# A nanobody against a lipocalin-like protein

A phenylalanine in a surface loop was the landmark of this site, with side chains from all three of the nanobody's binding loops (CDR1, CDR2 and CDR3) gathered around its ring. It belonged to the target, a lipocalin-like domain-containing protein from leotiomyceta.

Target sequence: MSDSSQLIGTWTLKSFALHLTSDASSQPIFHPLGTSPIGRIMFKSDGYMSCTLTNPEAFEGWASPAWFLASEQDIAGVARPMTTYCGPYRVYEENGKSLLSTDVEIALDPSWVGKPQVRQWEVKQSGGKTLLVLRPVQEFLLPDGTPTKAIVVWEKWGEVAKL

Starting nanobody: QVQLVESGGGLVQAGDSLRLSCAASGRTFSIVSLGWFRQAPGKERERVASILTETGETDYADSVKGRFTISRDNAKRTLYLQMNTLKPEDTAVYYCAAFAFYDLDYWGQGTQVTVSS

Backbone model:
Amino acid sequence: MSDSSQLIGTWTLKSFALHLTSDASSQPIFHPLGTSPIGRIMFKSDGYMSCTLTNPEAFEGWASPAWFLASEQDIAGVARPMTTYCGPYRVYEENGKSLLSTDVEIALDPSWVGKPQVRQWEVKQSGGKTLLVLRPVQEFLLPDGTPTKAIVVWEKWGEVAKL
Amino acid sequence: QVQLVESGGGLVQAGDSLRLSCAASGRTFSIVSLGWFRQAPGKERERVASILTETGETDYADSVKGRFTISRDNAKRTLYLQMNTLKPEDTAVYYCAAFAFYDLDYWGQGTQVTVSS
Repeated sequence: MSDSSQLIGTWTLKSFALHLTSDASSQPIFHPLGTSPIGRIMFKSDGYMSCTLTNPEAFEGWASPAWFLASEQDIAGVARPMTTYCGPYRVYEENGKSLLSTDVEIALDPSWVGKPQVRQWEVKQSGGKTLLVLRPVQEFLLPDGTPTKAIVVWEKWGEVAKL
Repeated sequence: QVQLVESGGGLVQAGDSLRLSCAASGRTFSIVSLGWFRQAPGKERERVASILTETGETDYADSVKGRFTISRDNAKRTLYLQMNTLKPEDTAVYYCAAFAFYDLDYWGQGTQVTVSS
């Protein structure tokens, strides 16, 4: 039985990379959010999660004093690389894989609302840090139809003892 | 938010070479792949060549393998198509395209290549 206690807390995005489905251990072929993505994912003990992430390059050149005054083109430029969603989550095992499912209640992408978002998950120690590795089950296709899978790496936020 | 402008087309004779250029401007950080496509009169648009932006891996249609070379200059934000040993069958409007991770694609207006025998 999977134990969600390892997920509880706040995590900082470290990388978002696409790998060929045929060779997920290979080097990544593309970073949809660039080499310095930003994001937070939070899992609460009450069973609710929230996630927001983007490529900070999308903010470059923003000149409007407020989003509601910006052109539609500028708004779309900020929104397209952004992922944000929240909802109740659960963990389970299926076919030997540890899975995390969020029943999405609110999302930037309306096509997610009312549907599960499923990721394989793993918490591990690396280099003195606690990492959360998420592998969305949905494939991403390159323009030529070649399938890829995302690997998204998060680092535990606020883990060190305070003075 | 990407704009693409092709240049370098023209009228040439069979066996000649020609180099197409595509200048890119705007927000290119999300582009996973760049490519050249062509459309001859009365035919469907077909892929000629493509290149992955991060790895540089290329792919070519069988009809142009060994004759055409796709390349780019990141500093100039320019995509190239070197076309050697041109044939009348290569006559078409050539388009530059950029494919974003989010399923948006961007197309230039095209440049005519005419190969006379």

Nothing was measured in a laboratory: every structure and every effect came from computational prediction. Each mutant was made from the best design so far, called the parent, and compared with it. Residues are numbered sequentially along each chain, not by an antibody scheme, and all replacements were in the binder.

## The hydrophobic patch and its borders

If tested, the mutant with F29L, L52I and Y102R should come out level with the parent. Binder Phe29 had rested against target Asn55, Glu57, Ala58 and Pro81, whereas leucine reached only Ala58. Ile52 merely grazed target Ile29 and Leu142. Arg102 gave up the tyrosine's contacts with target Arg80 and Pro81 and sat near the like charge of target Arg119. A new hydrogen bond from binder Ser30 to the backbone of target Pro32 may have offset these losses. The parent was kept.

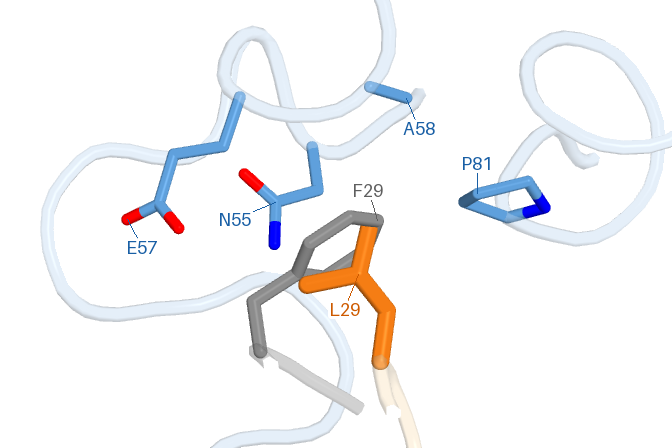
F29L is shown with the old side chain gray, the new one orange, and target Asn55, Glu57, Ala58 and Pro81 blue. Here and below, any dashes link polar atoms that lie close in one sampled model; a bond that most other predictions lack is treated as absent in the text.

Bearing R27M and F101Y, the binder was predicted to bind far less strongly, and it could not be placed reliably on the target. Binder Arg27 had donated hydrogen bonds to the backbone of target Ala58 and Gly77, which a methionine side chain cannot do. Binder Phe101 had occupied a hydrophobic patch formed by target Leu18, Phe30, Pro32 and Phe140. Either change could have been responsible.

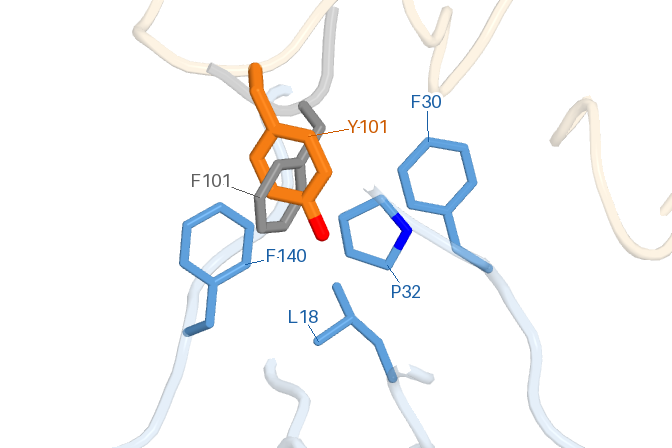
F101Y is shown among target Leu18, Phe30, Pro32 and Phe140.

As for L52N with F101I, the pair sharply weakened predicted affinity and left no dependable model of the complex. Asparagine put a polar amide where binder Leu52 had met target Leu142. Isoleucine was still hydrophobic, but it branches near the backbone and may have lacked the reach of Phe101 into the patch.

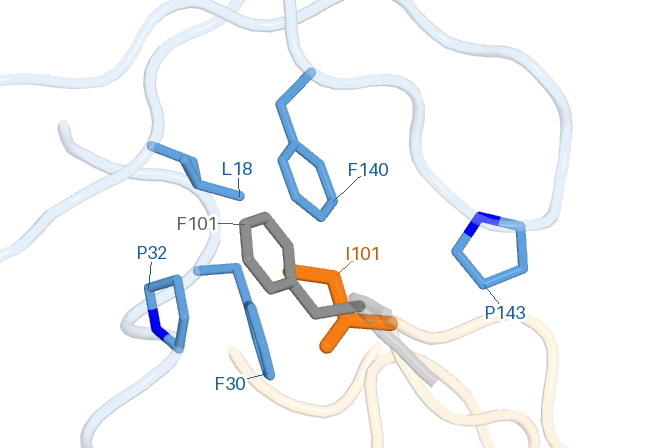
F101I appears with target Leu18, Phe30, Pro32, Phe140 and Pro143.

Against the parent, the mutant with L52G and F101M tied on predicted affinity. Gly52 made no lasting contact, Met101 still lay against target Leu18 and Phe30, and binder Arg27 lost its hydrogen bond to target Gly77. This suggested that the side chain at 52 was dispensable here, and that a long, flexible hydrophobic group could stand in for the ring at 101. Neither replacement was retained.

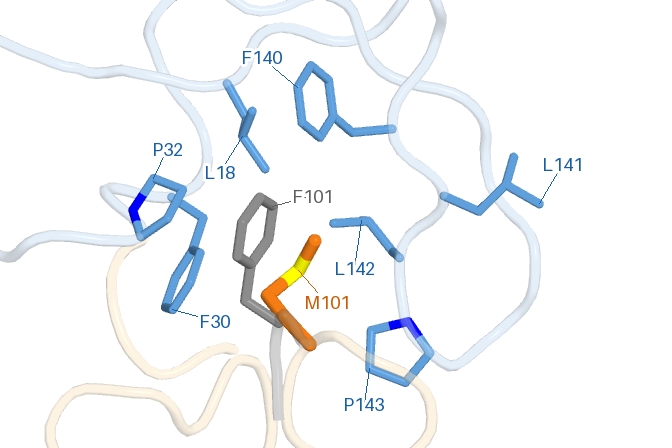
F101M is drawn beside target Leu18, Phe30, Pro32 and Phe140 through Pro143.

## The target's His31 loop and helical edge

The combination of F29Q, V32L and E54D was expected to weaken the complex greatly. Binder Glu54 had lain along target Phe30 and His31, hydrogen bonding to both the backbone and the side chain of the histidine. Aspartate, one carbon shorter, may not have spanned that distance. However, the mutant also lost the Phe29 ring and enlarged Val32 beside target Phe30 and Pro143, and no trustworthy structure emerged to separate these effects.

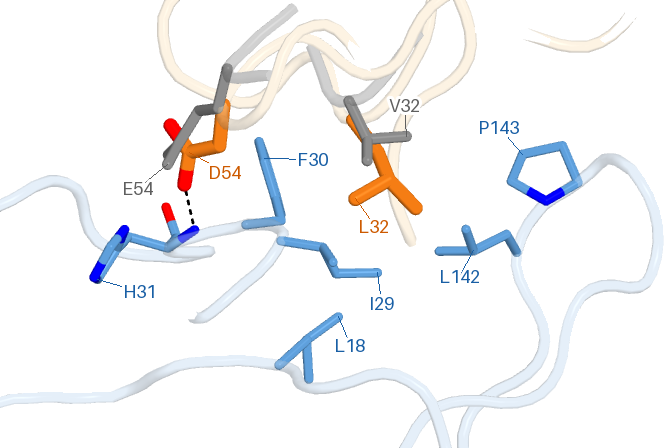
E54D and V32L are shown with target Leu18, Ile29, Phe30, His31, Leu142 and Pro143.

Computed against the parent, T53F with T55K was strongly negative for binding. Binder Thr53 had only brushed target Phe30, while Thr55 had leaned on target Ile29. A bulky ring and a long, charged chain may have been hard to accommodate along this loop, although the mutant's placement was too uncertain to show it.

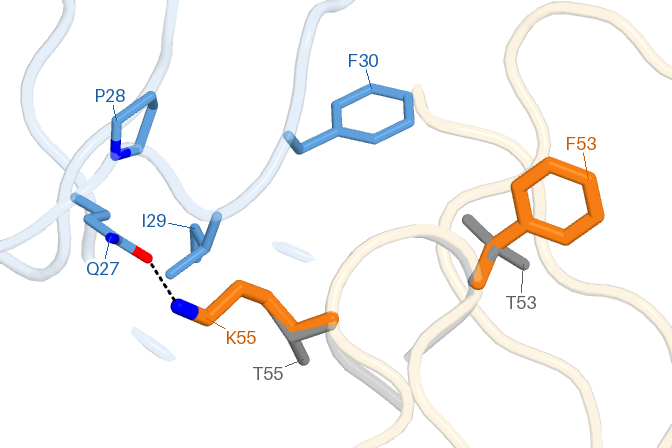
T55K and T53F appear beside target Gln27, Pro28, Ile29 and Phe30.

In a test, the mutant with E54Y, F99W and L104N should fall far behind the parent. It altered the binder's contacts at separate places: Glu54 with target His31, Phe99 with target Pro143, and Leu104 with target Arg80. No convincing binding arrangement remained. Lost hydrogen bonds, crowding by larger rings and poorer packing by asparagine were all plausible causes.

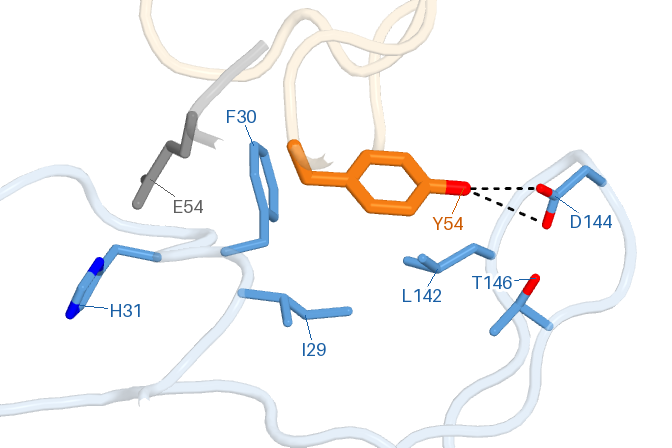
E54Y is drawn with target Ile29, Phe30, His31, Leu142, Asp144 and Thr146.

Carrying R27N, F99L and L104D, the binder was modelled as binding much less strongly, with no settled position. Asparagine was probably too short to reproduce the bonds from Arg27 to the target backbone, and leucine offered target Pro143 no aromatic face. Asp104 might have paired with target Arg80, but that possibility did not rescue the combination.

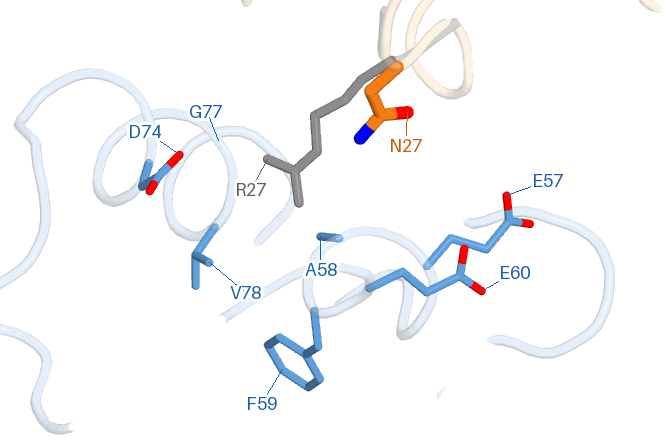
R27N is laid onto the parent's pose near target Glu57, Ala58, Asp74 and Gly77.

Turning to F29P, E54Q and F101E, these together greatly reduced predicted affinity, and the bound geometry was unresolved. Glu101 brought a charge to a position that had faced the target's hydrophobic patch, where shedding water would be costly. Proline could also have distorted CDR1, and glutamine removed the binder's negative charge beside target His31.

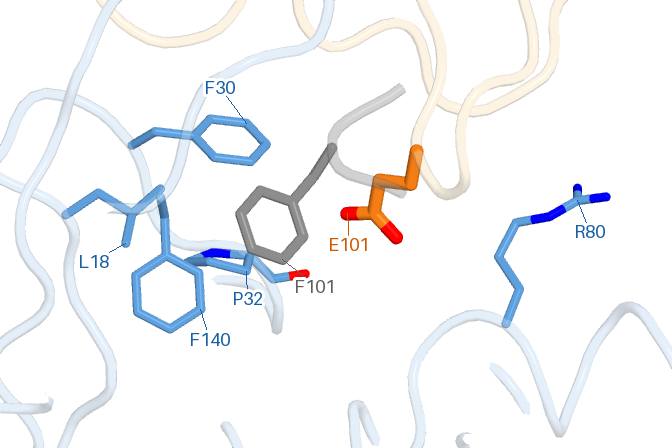
F101E is shown with target Leu18, Phe30, Pro32, Arg80 and Phe140.

Compared with the parent, the mutant with R27G and F29L lost heavily on predicted affinity and yielded no credible complex. Glycine removed the side chain that had bonded to target Ala58 and Gly77, and it may have loosened CDR1. Because F29L had appeared in a neutral mutant, suspicion fell mainly on R27G, though the accompanying replacements differed.

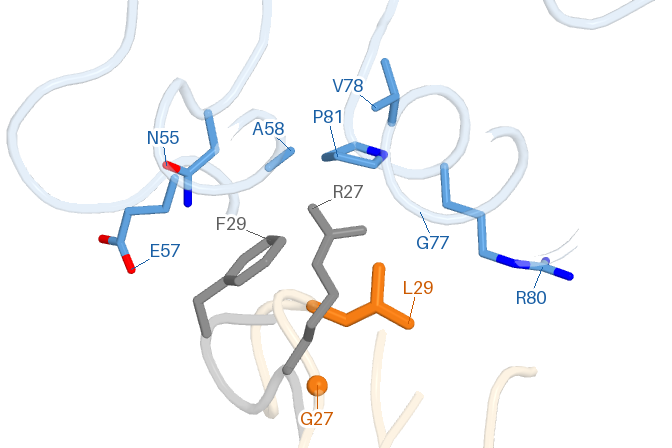
F29L and R27G are laid onto the parent's pose beside target Asn55, Glu57, Ala58, Gly77 and Pro81.

S30K with E54L was expected to destabilize the complex severely. Binder Ser30 had made only glancing contact with target Phe30, so the clearer loss was at 54, where a leucine side chain could not hydrogen bond to target His31. Without a reliable structure, harm from the added lysine could not be excluded.

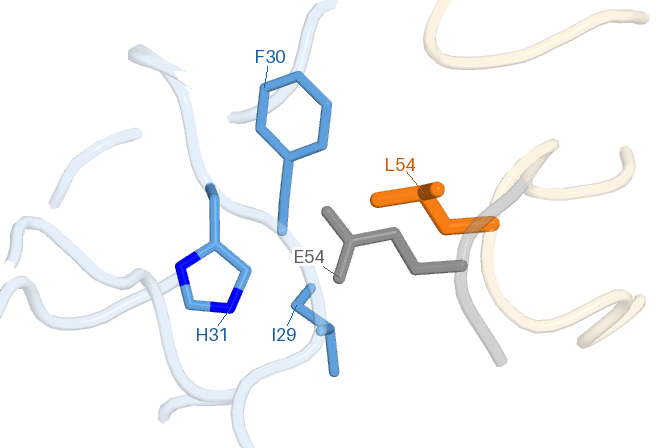
E54L appears beside target Ile29, Phe30 and His31.

## The surface from target Phe30 to Pro143

For S30H, T53I and F101M, the computed outcome against the parent was flat. His30 skimmed target Phe30 much as serine had, Ile53 made no persistent contact, and Met101 settled against target Leu18 and Leu142. Methionine again seemed an adequate occupant of the patch. The starting design remained the parent.

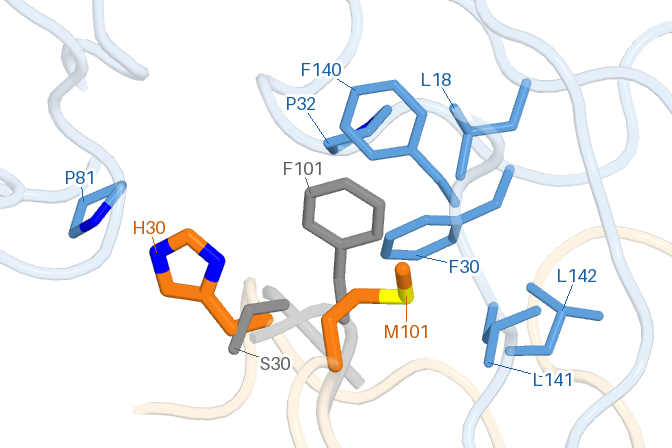
F101M and S30H are drawn with target Leu18, Phe30, Pro32, Phe140 and Leu142.

If tested, the mutant with R27Y, S33W and Y102L should come out behind the parent. Tyr27 no longer held the target, while Trp33 kept the serine's contact with target Pro143. The binder shifted, so that Leu102 met target Phe140 instead of Arg80 and Pro81, and binder Tyr106 gained a hydrogen bond to target Arg80. The new contacts apparently did not repay those lost.

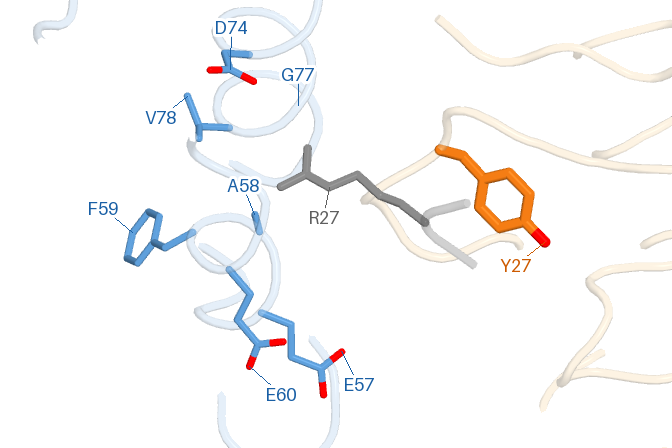
R27Y is shown near target Glu57, Ala58, Asp74 and Gly77.

Bearing V32L, S33M and F101Y, the binder was predicted to bind more strongly. Leu32 kept the valine's contact with target Phe30 and exchanged target Pro143 for Phe140, while Met33 stayed against Pro143. Tyr101 contacted target Leu18, Pro32 and Phe140 but no longer Phe30, and binder Arg27 lost its hydrogen bond to target Gly77.

The larger side chains may have filled the hydrophobic surface more completely, but none could be credited alone. V32L and F101Y had each appeared in a much poorer mutant, which showed how little a failed combination says about its members. This mutant became the parent.

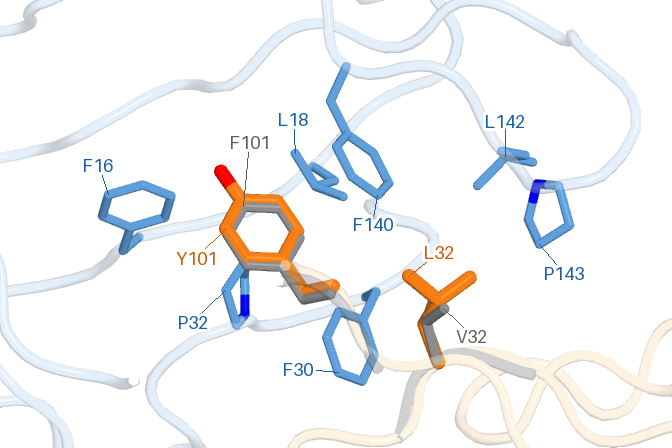
F101Y and V32L appear among target Phe16, Leu18, Phe30, Pro32, Phe140, Leu142 and Pro143.

## The rim around target Glu57 and Arg80

As for F29L with L34M, the pair improved predicted affinity over the parent. Leu29 retained only target Glu57 from the phenylalanine's partners, position 34 had no steady hold on the target before or after, and binder Arg27 lost its hydrogen bond to target Ala58. These contacts did not explain the gain. Both replacements were carried into the new parent.

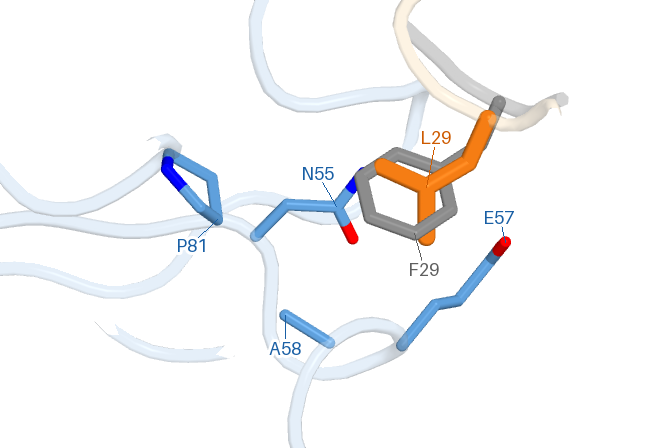
F29L is drawn with target Asn55, Glu57, Ala58 and Pro81.

Against that parent, the mutant with M33S and Y102G lost by a wide margin on predicted affinity and could not be positioned with confidence. Serine shortened the side chain facing target Pro143, and glycine removed the ring lying against target Arg80 and Pro81. Reduced packing and a more flexible CDR3 may both have contributed.

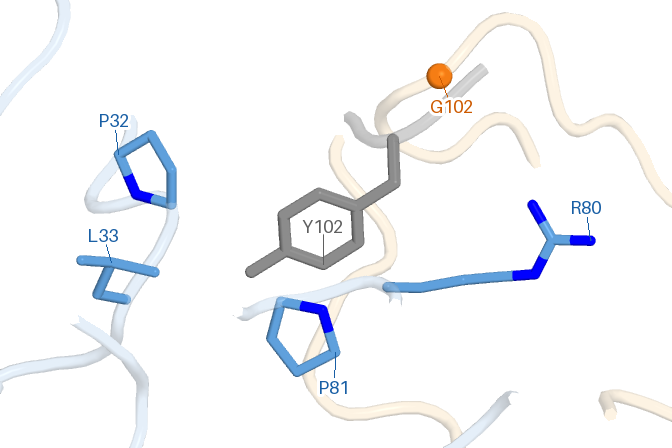
Y102G is laid onto the parent's pose beside target Pro32, Leu33, Arg80 and Pro81.

R27Q with Y102D was expected to weaken the complex greatly, and no clear binding mode was found. In this parent, binder Arg27 formed a salt bridge with target Asp74, which neutral glutamine could not preserve. Asp102 offered a charge complementary to target Arg80 but lacked the tyrosine's broad packing surface. Either loss might have accounted for the result.

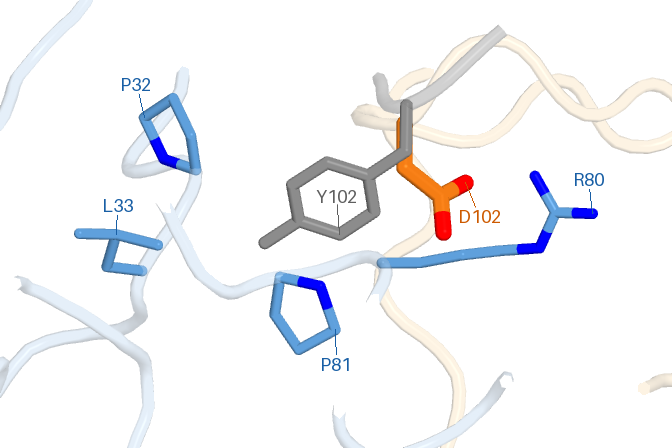
Y102D is laid onto the parent's pose with target Pro32, Leu33, Arg80 and Pro81.

Computed against the parent, S30G with D103G was flat for binding. Binder position 30 still only grazed target Phe30. Gly103 gave up the aspartate's salt bridge with target Arg80, and binder Tyr102 lost contact with target Pro81. The salt bridge may have contributed little overall, as often happens when water competes for the charges. The parent was kept.

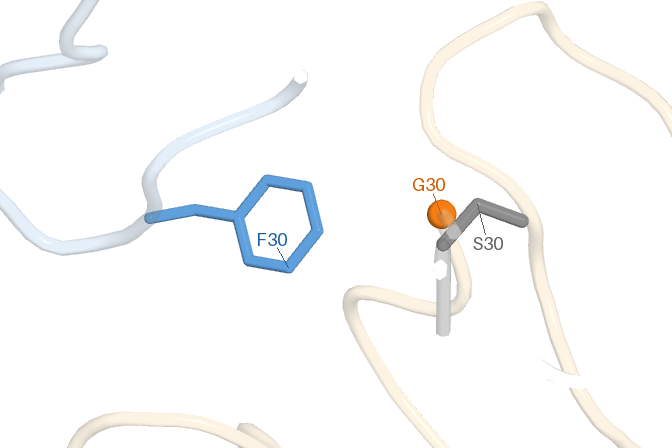
S30G is shown beside target Phe30.

## The interface as a whole

The best design carried F29L, V32L, S33M, L34M and F101Y. It was predicted to bind far better than the starting nanobody, with moderate confidence in its modelled interface.

Final nanobody: QVQLVESGGGLVQAGDSLRLSCAASGRTLSILMMGWFRQAPGKERERVASILTETGETDYADSVKGRFTISRDNAKRTLYLQMNTLKPEDTAVYYCAAFAYYDLDYWGQGTQVTVSS

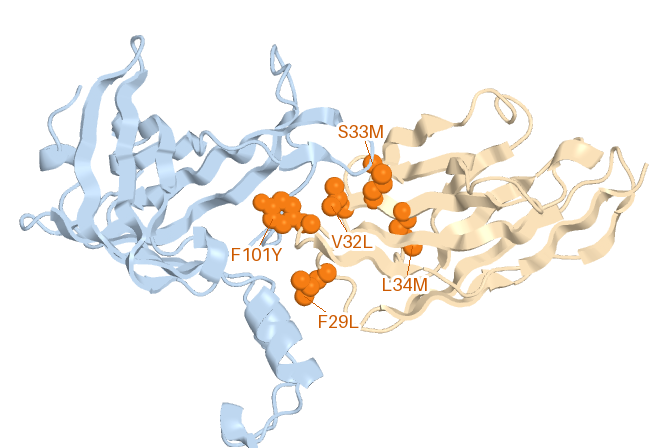
The whole final complex is shown with the target pale blue, the binder pale orange, and side chains that differ from the start as orange spheres.

The predictions favored a hydrophobic center, with binder Leu32 and Tyr101 together covering target Leu18, Phe30, Pro32 and Phe140, and binder Met33 and Phe99 against target Pro143. Position 101 accepted an aromatic ring or methionine, whereas mutants with isoleucine or glutamate there fared poorly. Leu29 and Met34 were favored as a pair, for reasons the contacts left unclear.

Around that center, the predictions favored long, charged side chains: binder Arg27 near target Asp74 and Gly77, and binder Glu54 at target His31. Every mutant that replaced either fell behind, although each carried other changes. Binder Tyr102 suited target Arg80 and Pro81, and of its replacements only arginine appeared in a mutant that held level. Binder positions 30, 52 and 103 seemed more forgiving, since each accepted glycine in a neutral mutant.

On this evidence, all drawn from combined replacements, the changes to avoid in the binder were removing Arg27 or Glu54, putting a charge at 101, shrinking 102, altering Phe99 and Leu104 together, and pairing a bulky ring at 53 with lysine at 55.